The target is a DUF2642 domain-containing protein from Aneurinibacillus.

Target sequence: MMQYDKYIGKMIQLTYSDLDGELVCVVGHILYTLKNRAFVFETAEEGRQLIVYNRHVLDIKEVSTPPAFTAPEIAPDNFA

Starting nanobody (VHH), numbered sequentially along the chain: EVQLVESGGGLVQAGGSLRLSCVASGITIGDQDMAWYRQPPGNERDWVATIDPEGTLYADSVKGRFTVSRDNAKNTLYLQMNSLEPEDTATYYCWDLDSEIWGQGTLVTVSS

The predicted pose of the binder on its target:
């Protein structure tokens, strides 16, 4: 069982540290998990596809509304 | 020590093709989860493709145009890029997801 497999197919708000160390909060969904190391994430706004390492995730929460809604809350919780 | 060295970049006209190579040392490339990334000038890095023992995954922006393969005898990962567009202009990086090491990159410039 891969970490975050339970989020596949779900719209989530993801807060993570990117490859340059910048804090990013973005809405989208996980396309594929890559072992217990990383996942491929697709952003809802522009459909960008990027790899996020599990250890760089700061917070994940499911959202019930399509990505066009106003800015969601950001919380520094990490359930990984 | 893991090292990845990308090559094969250059200037090409739109509609053209290039083949990039990534020669690895310190790892056996056929056992690893490997990826190609690209960084357009002044922009963030974007995922291009991932290869593992089960197969290959491609970003939507390159699907059908780019093909990843590897030659285990040469310990080399390849990216075949066809039908190139100006939007493909970027520095391309080979990345070993297991060790989190990537190479110096190779620049691809696609002229309109």
């Amino acid at each position: 069982m891969m970490q975050y497999d339970k989020y596949i197919g779900k719209m989530i708000q993801l807060t993570y540290s990117d490859l340059d160390g910048e804090l990013v909060c973005v809405v989208g969904h996980i396309l594929y998990t890559l072992k217990n190391r990383a996942f491929v994430f697709e952003t809802a706004e522009e459909g960008r596809q990027l790899i996020v390492y599990n250890r760089h995730v700061l917070d994940i929460k499911e959202v019930s509304t399509p990505p066009a809604f106003t800015a969601p809350e950001i919380a520094p919780d990490n359930f990984a | 020590e893991v090292q990845l060295v990308e090559s094969g970049g250059g200037l090409v006209q739109a509609g053209g093709s290039l083949r990039l190579s990534c020669v690895a040392s310190g790892i056996t490339i056929g056992d690893q989860d490997m990826a190609w990334y690209r960084q357009p000038p002044g922009n963030e890095r974007d995922w291009v493709a991932t290869i593992d023992p089960e197969g290959t995954l491609y970003a939507d922006s390159v699907k059908g145009r780019f093909t990843v393969s590897r030659d285990n005898a040469k310990n080399t990962l390849y990216l075949q890029m066809n039908s190139l567009e100006p939007e493909d202009t970027a520095t391309y990086y080979c990345w070993d997801l297991d060790s989190e090491i990537w190479g110096q990159g190779t620049l691809v410039t696609v002229s309109s």

All structures and binding effects described here come from computational models, and none has been measured in an experiment.

The first variant carries A59S in CDR2 of the binder, where the alanine only grazes target Q49. The swap is predicted to be neutral. Serine makes equally little contact with Q49, so its hydroxyl appears to find no useful partner. Elsewhere, binder W95 gains a hydrogen bond to target Y53, but the starting design remains the template.

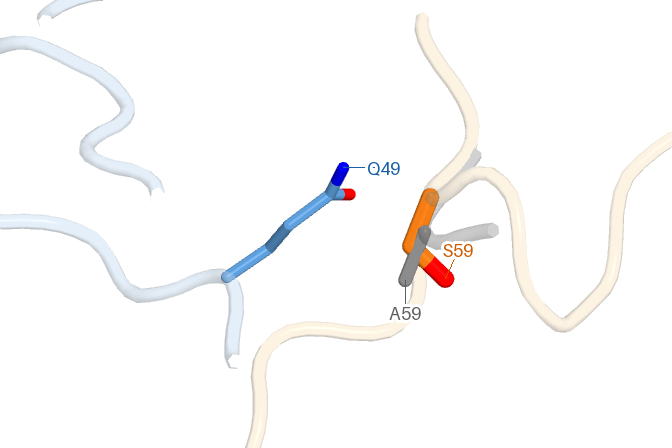
A59S beside target Q49, with the old side chain in gray, the new one in orange and target residues in blue. Only one of the repeated predictions is pictured each time, with dashes for its possible hydrogen bonds; some don't hold up in repeat predictions, and the text doesn't count them.

L57R replaces a CDR2 leucine that rests against Y32, on a strand of the target. Affinity is expected to stay about the same, and the leucine is kept. Arginine also packs against Y32, probably because its long aliphatic stem can stand in for leucine, and the W95 hydrogen bond to target Y53 appears again.

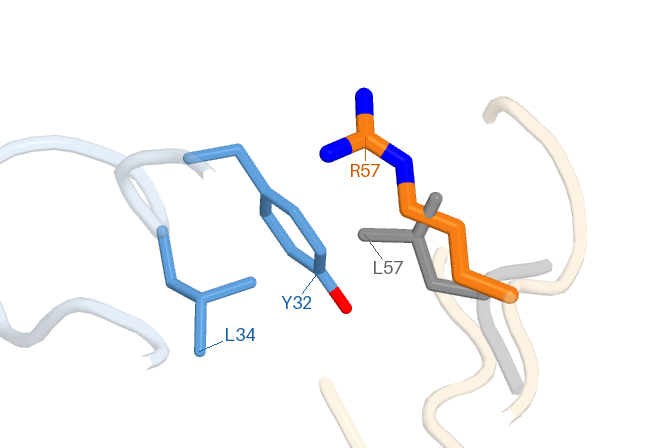
L57R with target Y32 and L34.

A59V puts a branched side chain in place of the binder alanine at the edge of target Q49. The variant is level with the template by the score and is not adopted. Valine does pack against Q49, and binder D33, E54 and L57 gain packing with target R37, K35 and L34, respectively. However, D33 loses its packing and salt bridge with K35, and binder Y37 loses its hydrogen bond to the backbone of target I51. The gains and losses may simply cancel.

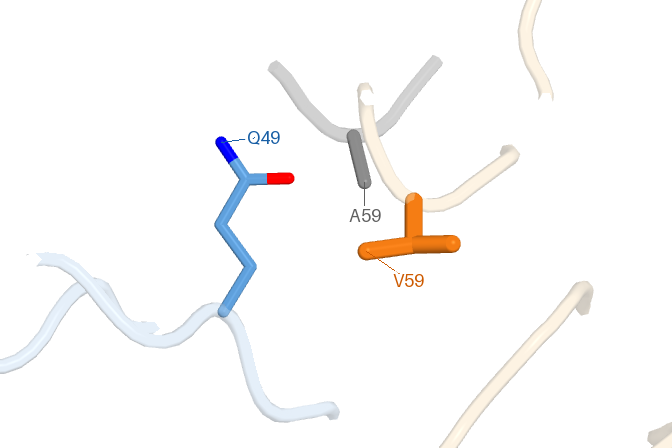
A59V with target Q49.

D33Y/D98E alters two binder aspartates. D33, in CDR1, forms salt bridges with target K35 and R37, while D98, in CDR3, pairs with R37. The combination is predicted to be strongly deleterious and is discarded. No reliable binding pose emerges, so new contacts cannot be described. Replacing a small anion with a bulky, uncharged ring beside two basic residues is a plausible cause, although the lengthened side chain at 98 could also contribute.

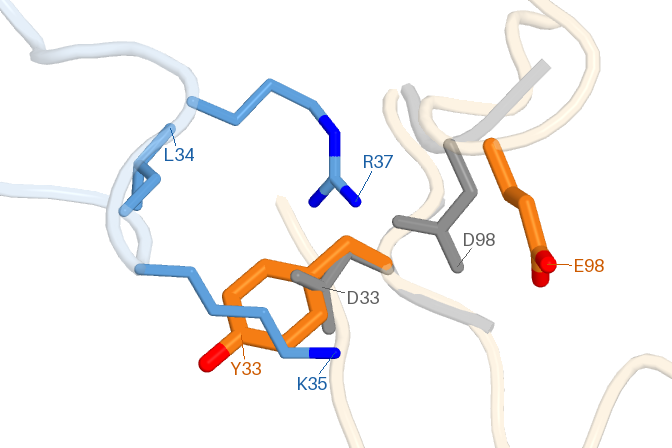
D33Y/D98E superimposed on the template's pose, with target L34, K35 and R37.

In G30E/E54D, the swaps fall in CDR1 and CDR2, at residues that have no persistent contact with the target. The pair is predicted to be neutral, leaving the template unchanged. Neither new side chain engages the target, which suggests that an acid added or shortened here is too distant to matter.

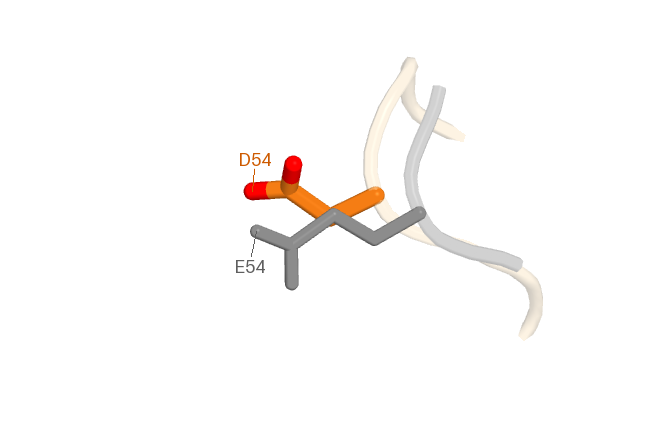
E54D, with no target residue near enough to be shown.

W95L shrinks a CDR3 tryptophan that lies against target L19 and Y53. Little change in affinity is expected, and the template keeps its tryptophan. Leucine loses the L19 contact and only brushes Y53. The contacts do not explain why this loss is tolerated, but the large ring seems less important than its packing would suggest.

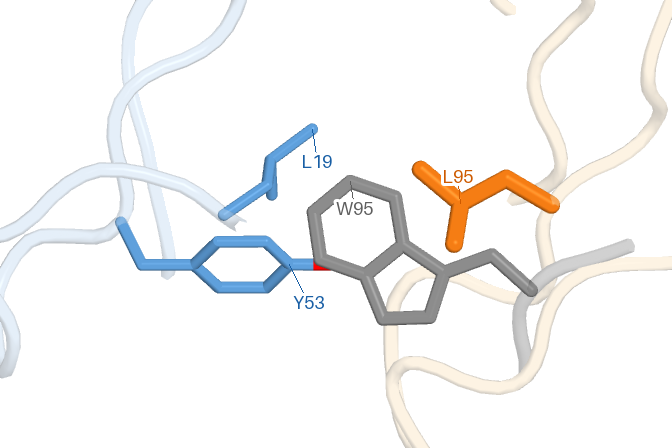
W95L with target L19 and Y53.

D98N/E100D modifies two CDR3 acids. Binder D98 forms a salt bridge with target R37, and E100 packs against target Y53 while pairing with R55 in a target helix. This variant is superior by the score and becomes the template. N98 gives up the salt bridge and makes only marginal contact with R37. D100 keeps both interactions of the glutamate and adds a hydrogen bond to Y53, as does binder W95. The shorter acid may fit better between Y53 and R55, but the two swaps were not tested separately. The W95 bond also appeared in neutral variants and is unlikely to explain the gain alone.

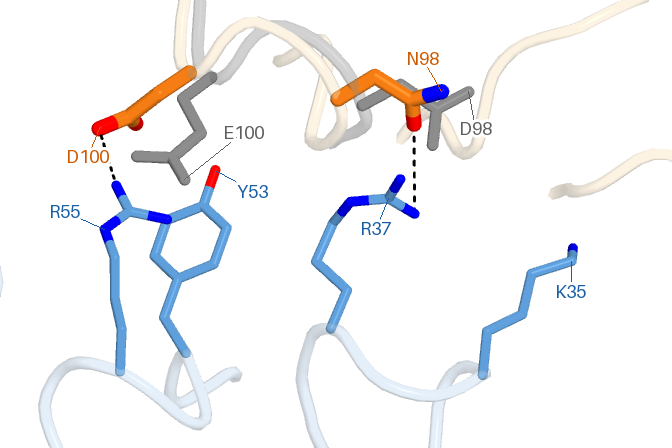
D98N/E100D with target K35, R37, Y53 and R55.

L57F introduces an aromatic ring where the binder leucine meets target Y32. The swap is expected to reduce affinity and is dropped. Phenylalanine still packs against Y32, so no lost contact accounts for the result. Since arginine was tolerated, the difficulty may lie in the ring's rigid shape more than in side-chain length.

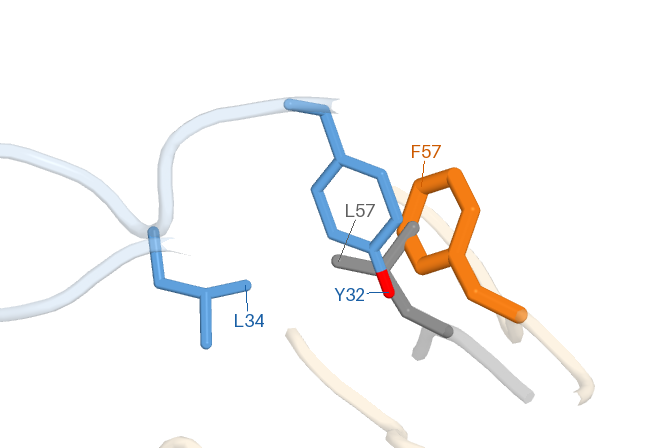
L57F with target Y32 and L34.

D33Y/P53T combines a swap at the binder aspartate that bridges target K35 and R37 with one at a CDR2 proline that lightly touches K35. The variant is far inferior by the score, and the template stands. Once again, the model cannot place the binder with confidence. D33Y is common to both such variants, which points toward the loss of its salt bridges or the bulk of tyrosine, though removing the proline could also disturb CDR2.

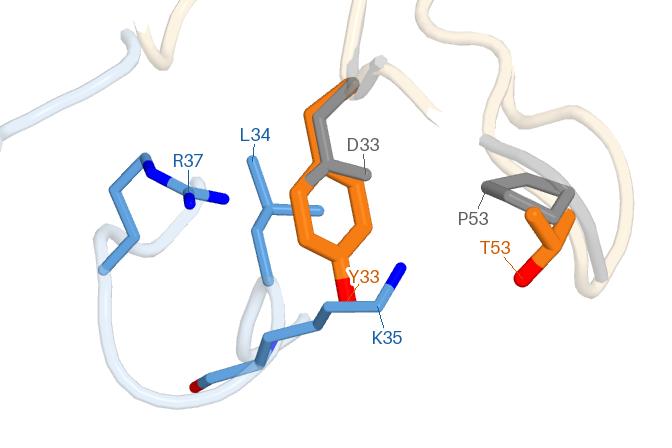
D33Y/P53T superimposed on the template's pose, with target L34, K35 and R37.

S99E changes a CDR3 serine that makes no lasting contact with the target. It is predicted to be beneficial and joins D98N/E100D in the template. The glutamate has no steady partner either, so direct contacts offer no explanation. One possibility is a longer-range attraction to target R37 and R55, the arginines beside its neighbors in the loop.

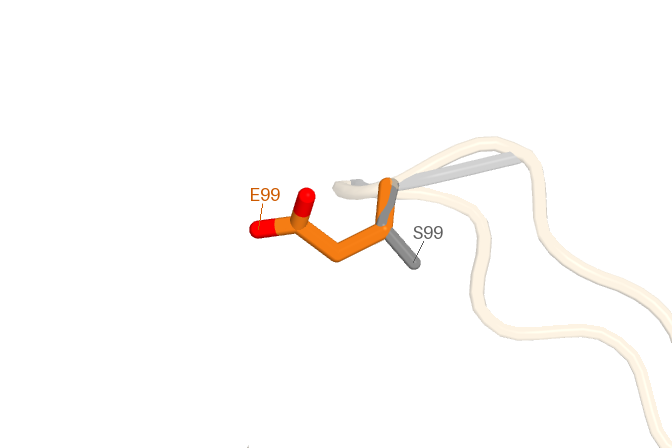
S99E, with no target residue near enough to be shown.

T50I replaces a CDR2 threonine that packs against L34 on a target strand. A large reduction in affinity is expected, so threonine stays. The variant yields no dependable pose. Isoleucine retains the branching of threonine but is larger and lacks the hydroxyl, so the position may be too tight for it or may need the polar group.

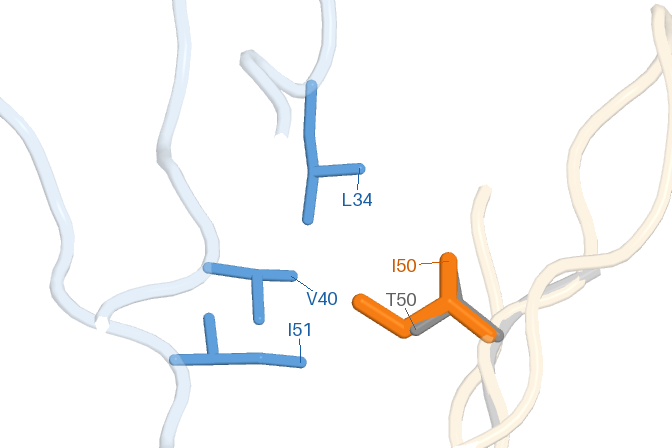
T50I superimposed on the template's pose, with target L34, V40 and I51.

G55R adds a long, basic side chain at a CDR2 glycine with no steady hold on the target. This swap is expected to enhance affinity and is carried forward. The new binder arginine forms a hydrogen bond to the backbone of target T33. Its reach probably lets it use a strand backbone group that the glycine left unengaged, extending the interface next to Y32 and L34.

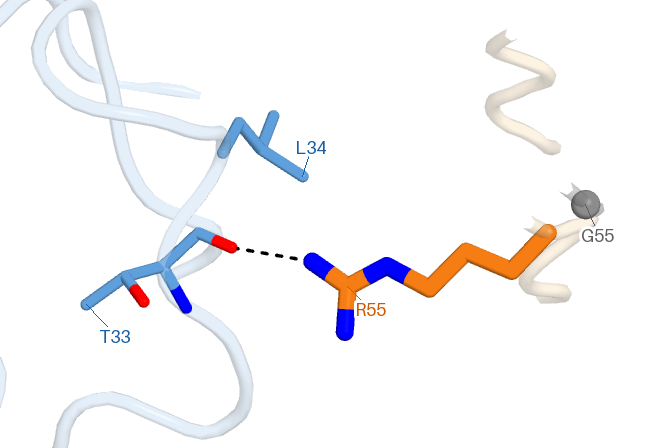
G55R with target T33 and L34.

A35I enlarges a CDR1 alanine that sits just within reach of target I51. The change is predicted to be strongly deleterious and is not retained. Isoleucine packs against target L34, and the binder shifts its pose. Salt bridges from binder D33 to target R37 and from binder E44 to target R48 are lost, as is the bond from binder Y37 to the I51 backbone. Binder R45 now makes a backbone hydrogen bond with I51, while E44 bonds to target Y16 but also approaches the like-charged target D18. The extra bulk seems to push the binder out of register.

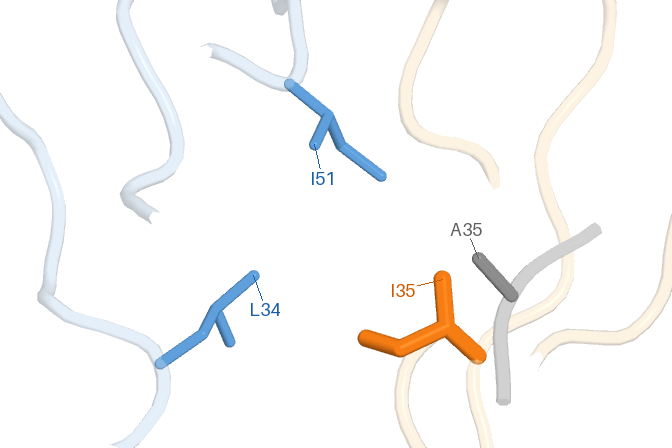
A35I with target L34 and I51.

L57V/A59P alters the CDR2 leucine on target Y32 and the alanine bordering target Q49. By the score, the variant is far inferior to the template, which is kept. Both new residues preserve those contacts, and binder T50 gains packing on target I51. Yet binder D33 and E44 no longer pack against target K35 and R48, respectively, and binder Y37 loses its bond to the I51 backbone. Serine and valine were tolerated at 59, so the backbone constraint of proline is a reasonable suspect, but a role for the shorter residue at 57 cannot be excluded.

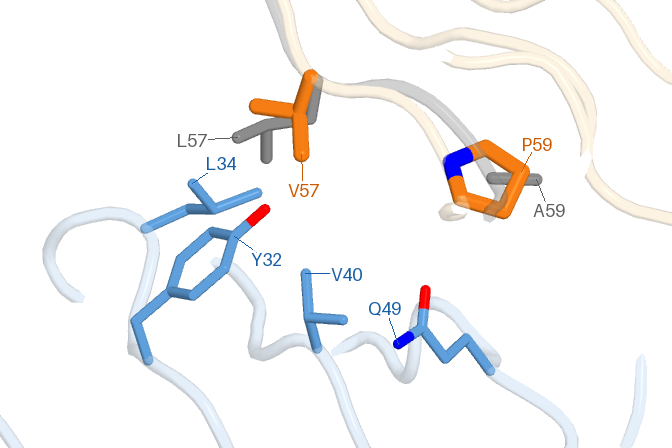
L57V/A59P with the template superimposed on the variant's pose, showing target Y32, L34, V40 and Q49.

D33Q/L57M exchanges the binder aspartate paired with target K35 and R37 and the leucine resting on target Y32. Together, the swaps are expected to reduce affinity greatly, and neither is adopted. Glutamine makes a hydrogen bond to R37 in place of the two salt bridges, while methionine packs against both Y32 and L34. Because packing at 57 survives, the missing charge is the likelier cause. This agrees with both D33Y variants, although position 33 was never changed alone.

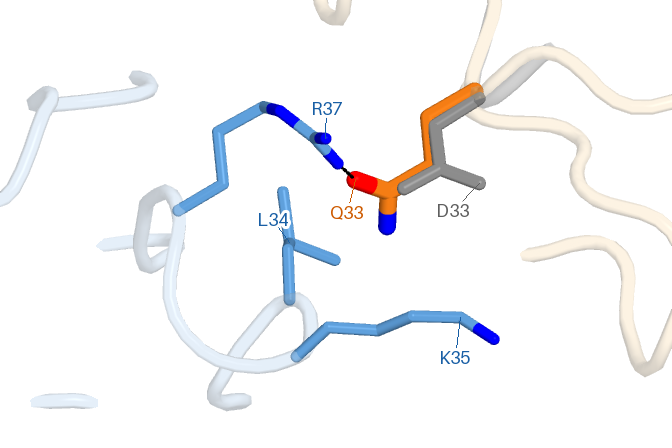
D33Q with target L34, K35 and R37.

N98G removes the CDR3 side chain that, in the current template, packs against target R37. The swap is predicted to be deleterious, and asparagine is retained. Glycine is left with only a faint contact with R37. The lost packing, perhaps along with a more flexible loop, could account for the decline.

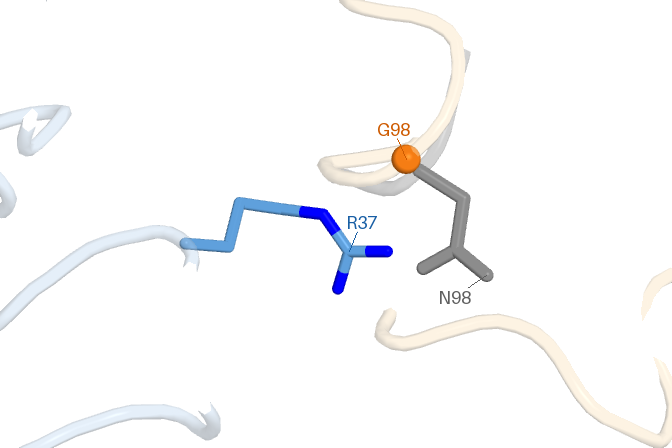
N98G with target R37.

The best design overall carries G55R/D98N/S99E/E100D. It is far superior to the starting nanobody by the score, and its interface is predicted with confidence.

Final sequence: EVQLVESGGGLVQAGGSLRLSCVASGITIGDQDMAWYRQPPGNERDWVATIDPERTLYADSVKGRFTVSRDNAKNTLYLQMNSLEPEDTATYYCWDLNEDIWGQGTLVTVSS

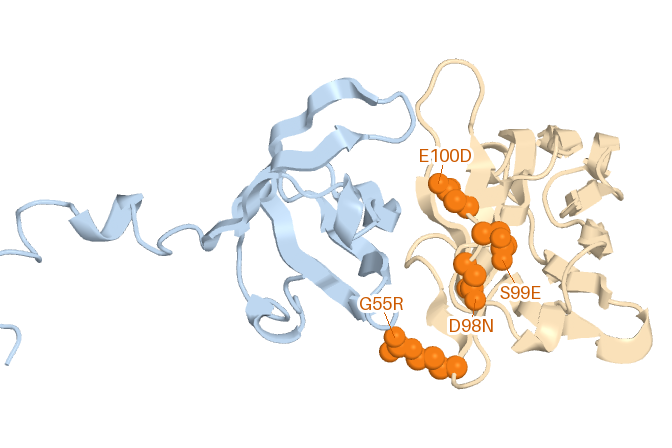
The final complex, with the target in pale blue, the binder in pale orange and side chains that differ from the start as orange spheres.

The predictions favor a binder that lies along the target's strands and pairs with the basic residues around them. In the modelled core, framework W47 covers target Y32, V40 and Q49 through I51, while binder Y37, R45, W47 and L97 hydrogen-bond to target R48, I51, Q49 or Y53. Binder E44 and D46 pair with target R48. These positions were not varied, so their importance is inferred from contacts alone.

Among the tested positions, the models favor aspartate at binder 33 for target K35 and R37, asparagine at 98 against R37, and a short acid at 100 for target Y53 and R55. Glutamate at 99 is favored despite lacking a direct partner, as is arginine at 55, which reaches the backbone of target T33. Position 57 accepts leucine or arginine against target Y32, 59 accepts alanine, serine or valine, and 95 accepts leucine as well as tryptophan. The predictions argue against isoleucine at 35 or 50 near target L34, phenylalanine at 57 and glycine at 98. Less certainly, because they were tested only in pairs, removing the charge at 33 and placing proline at 59 are also best avoided.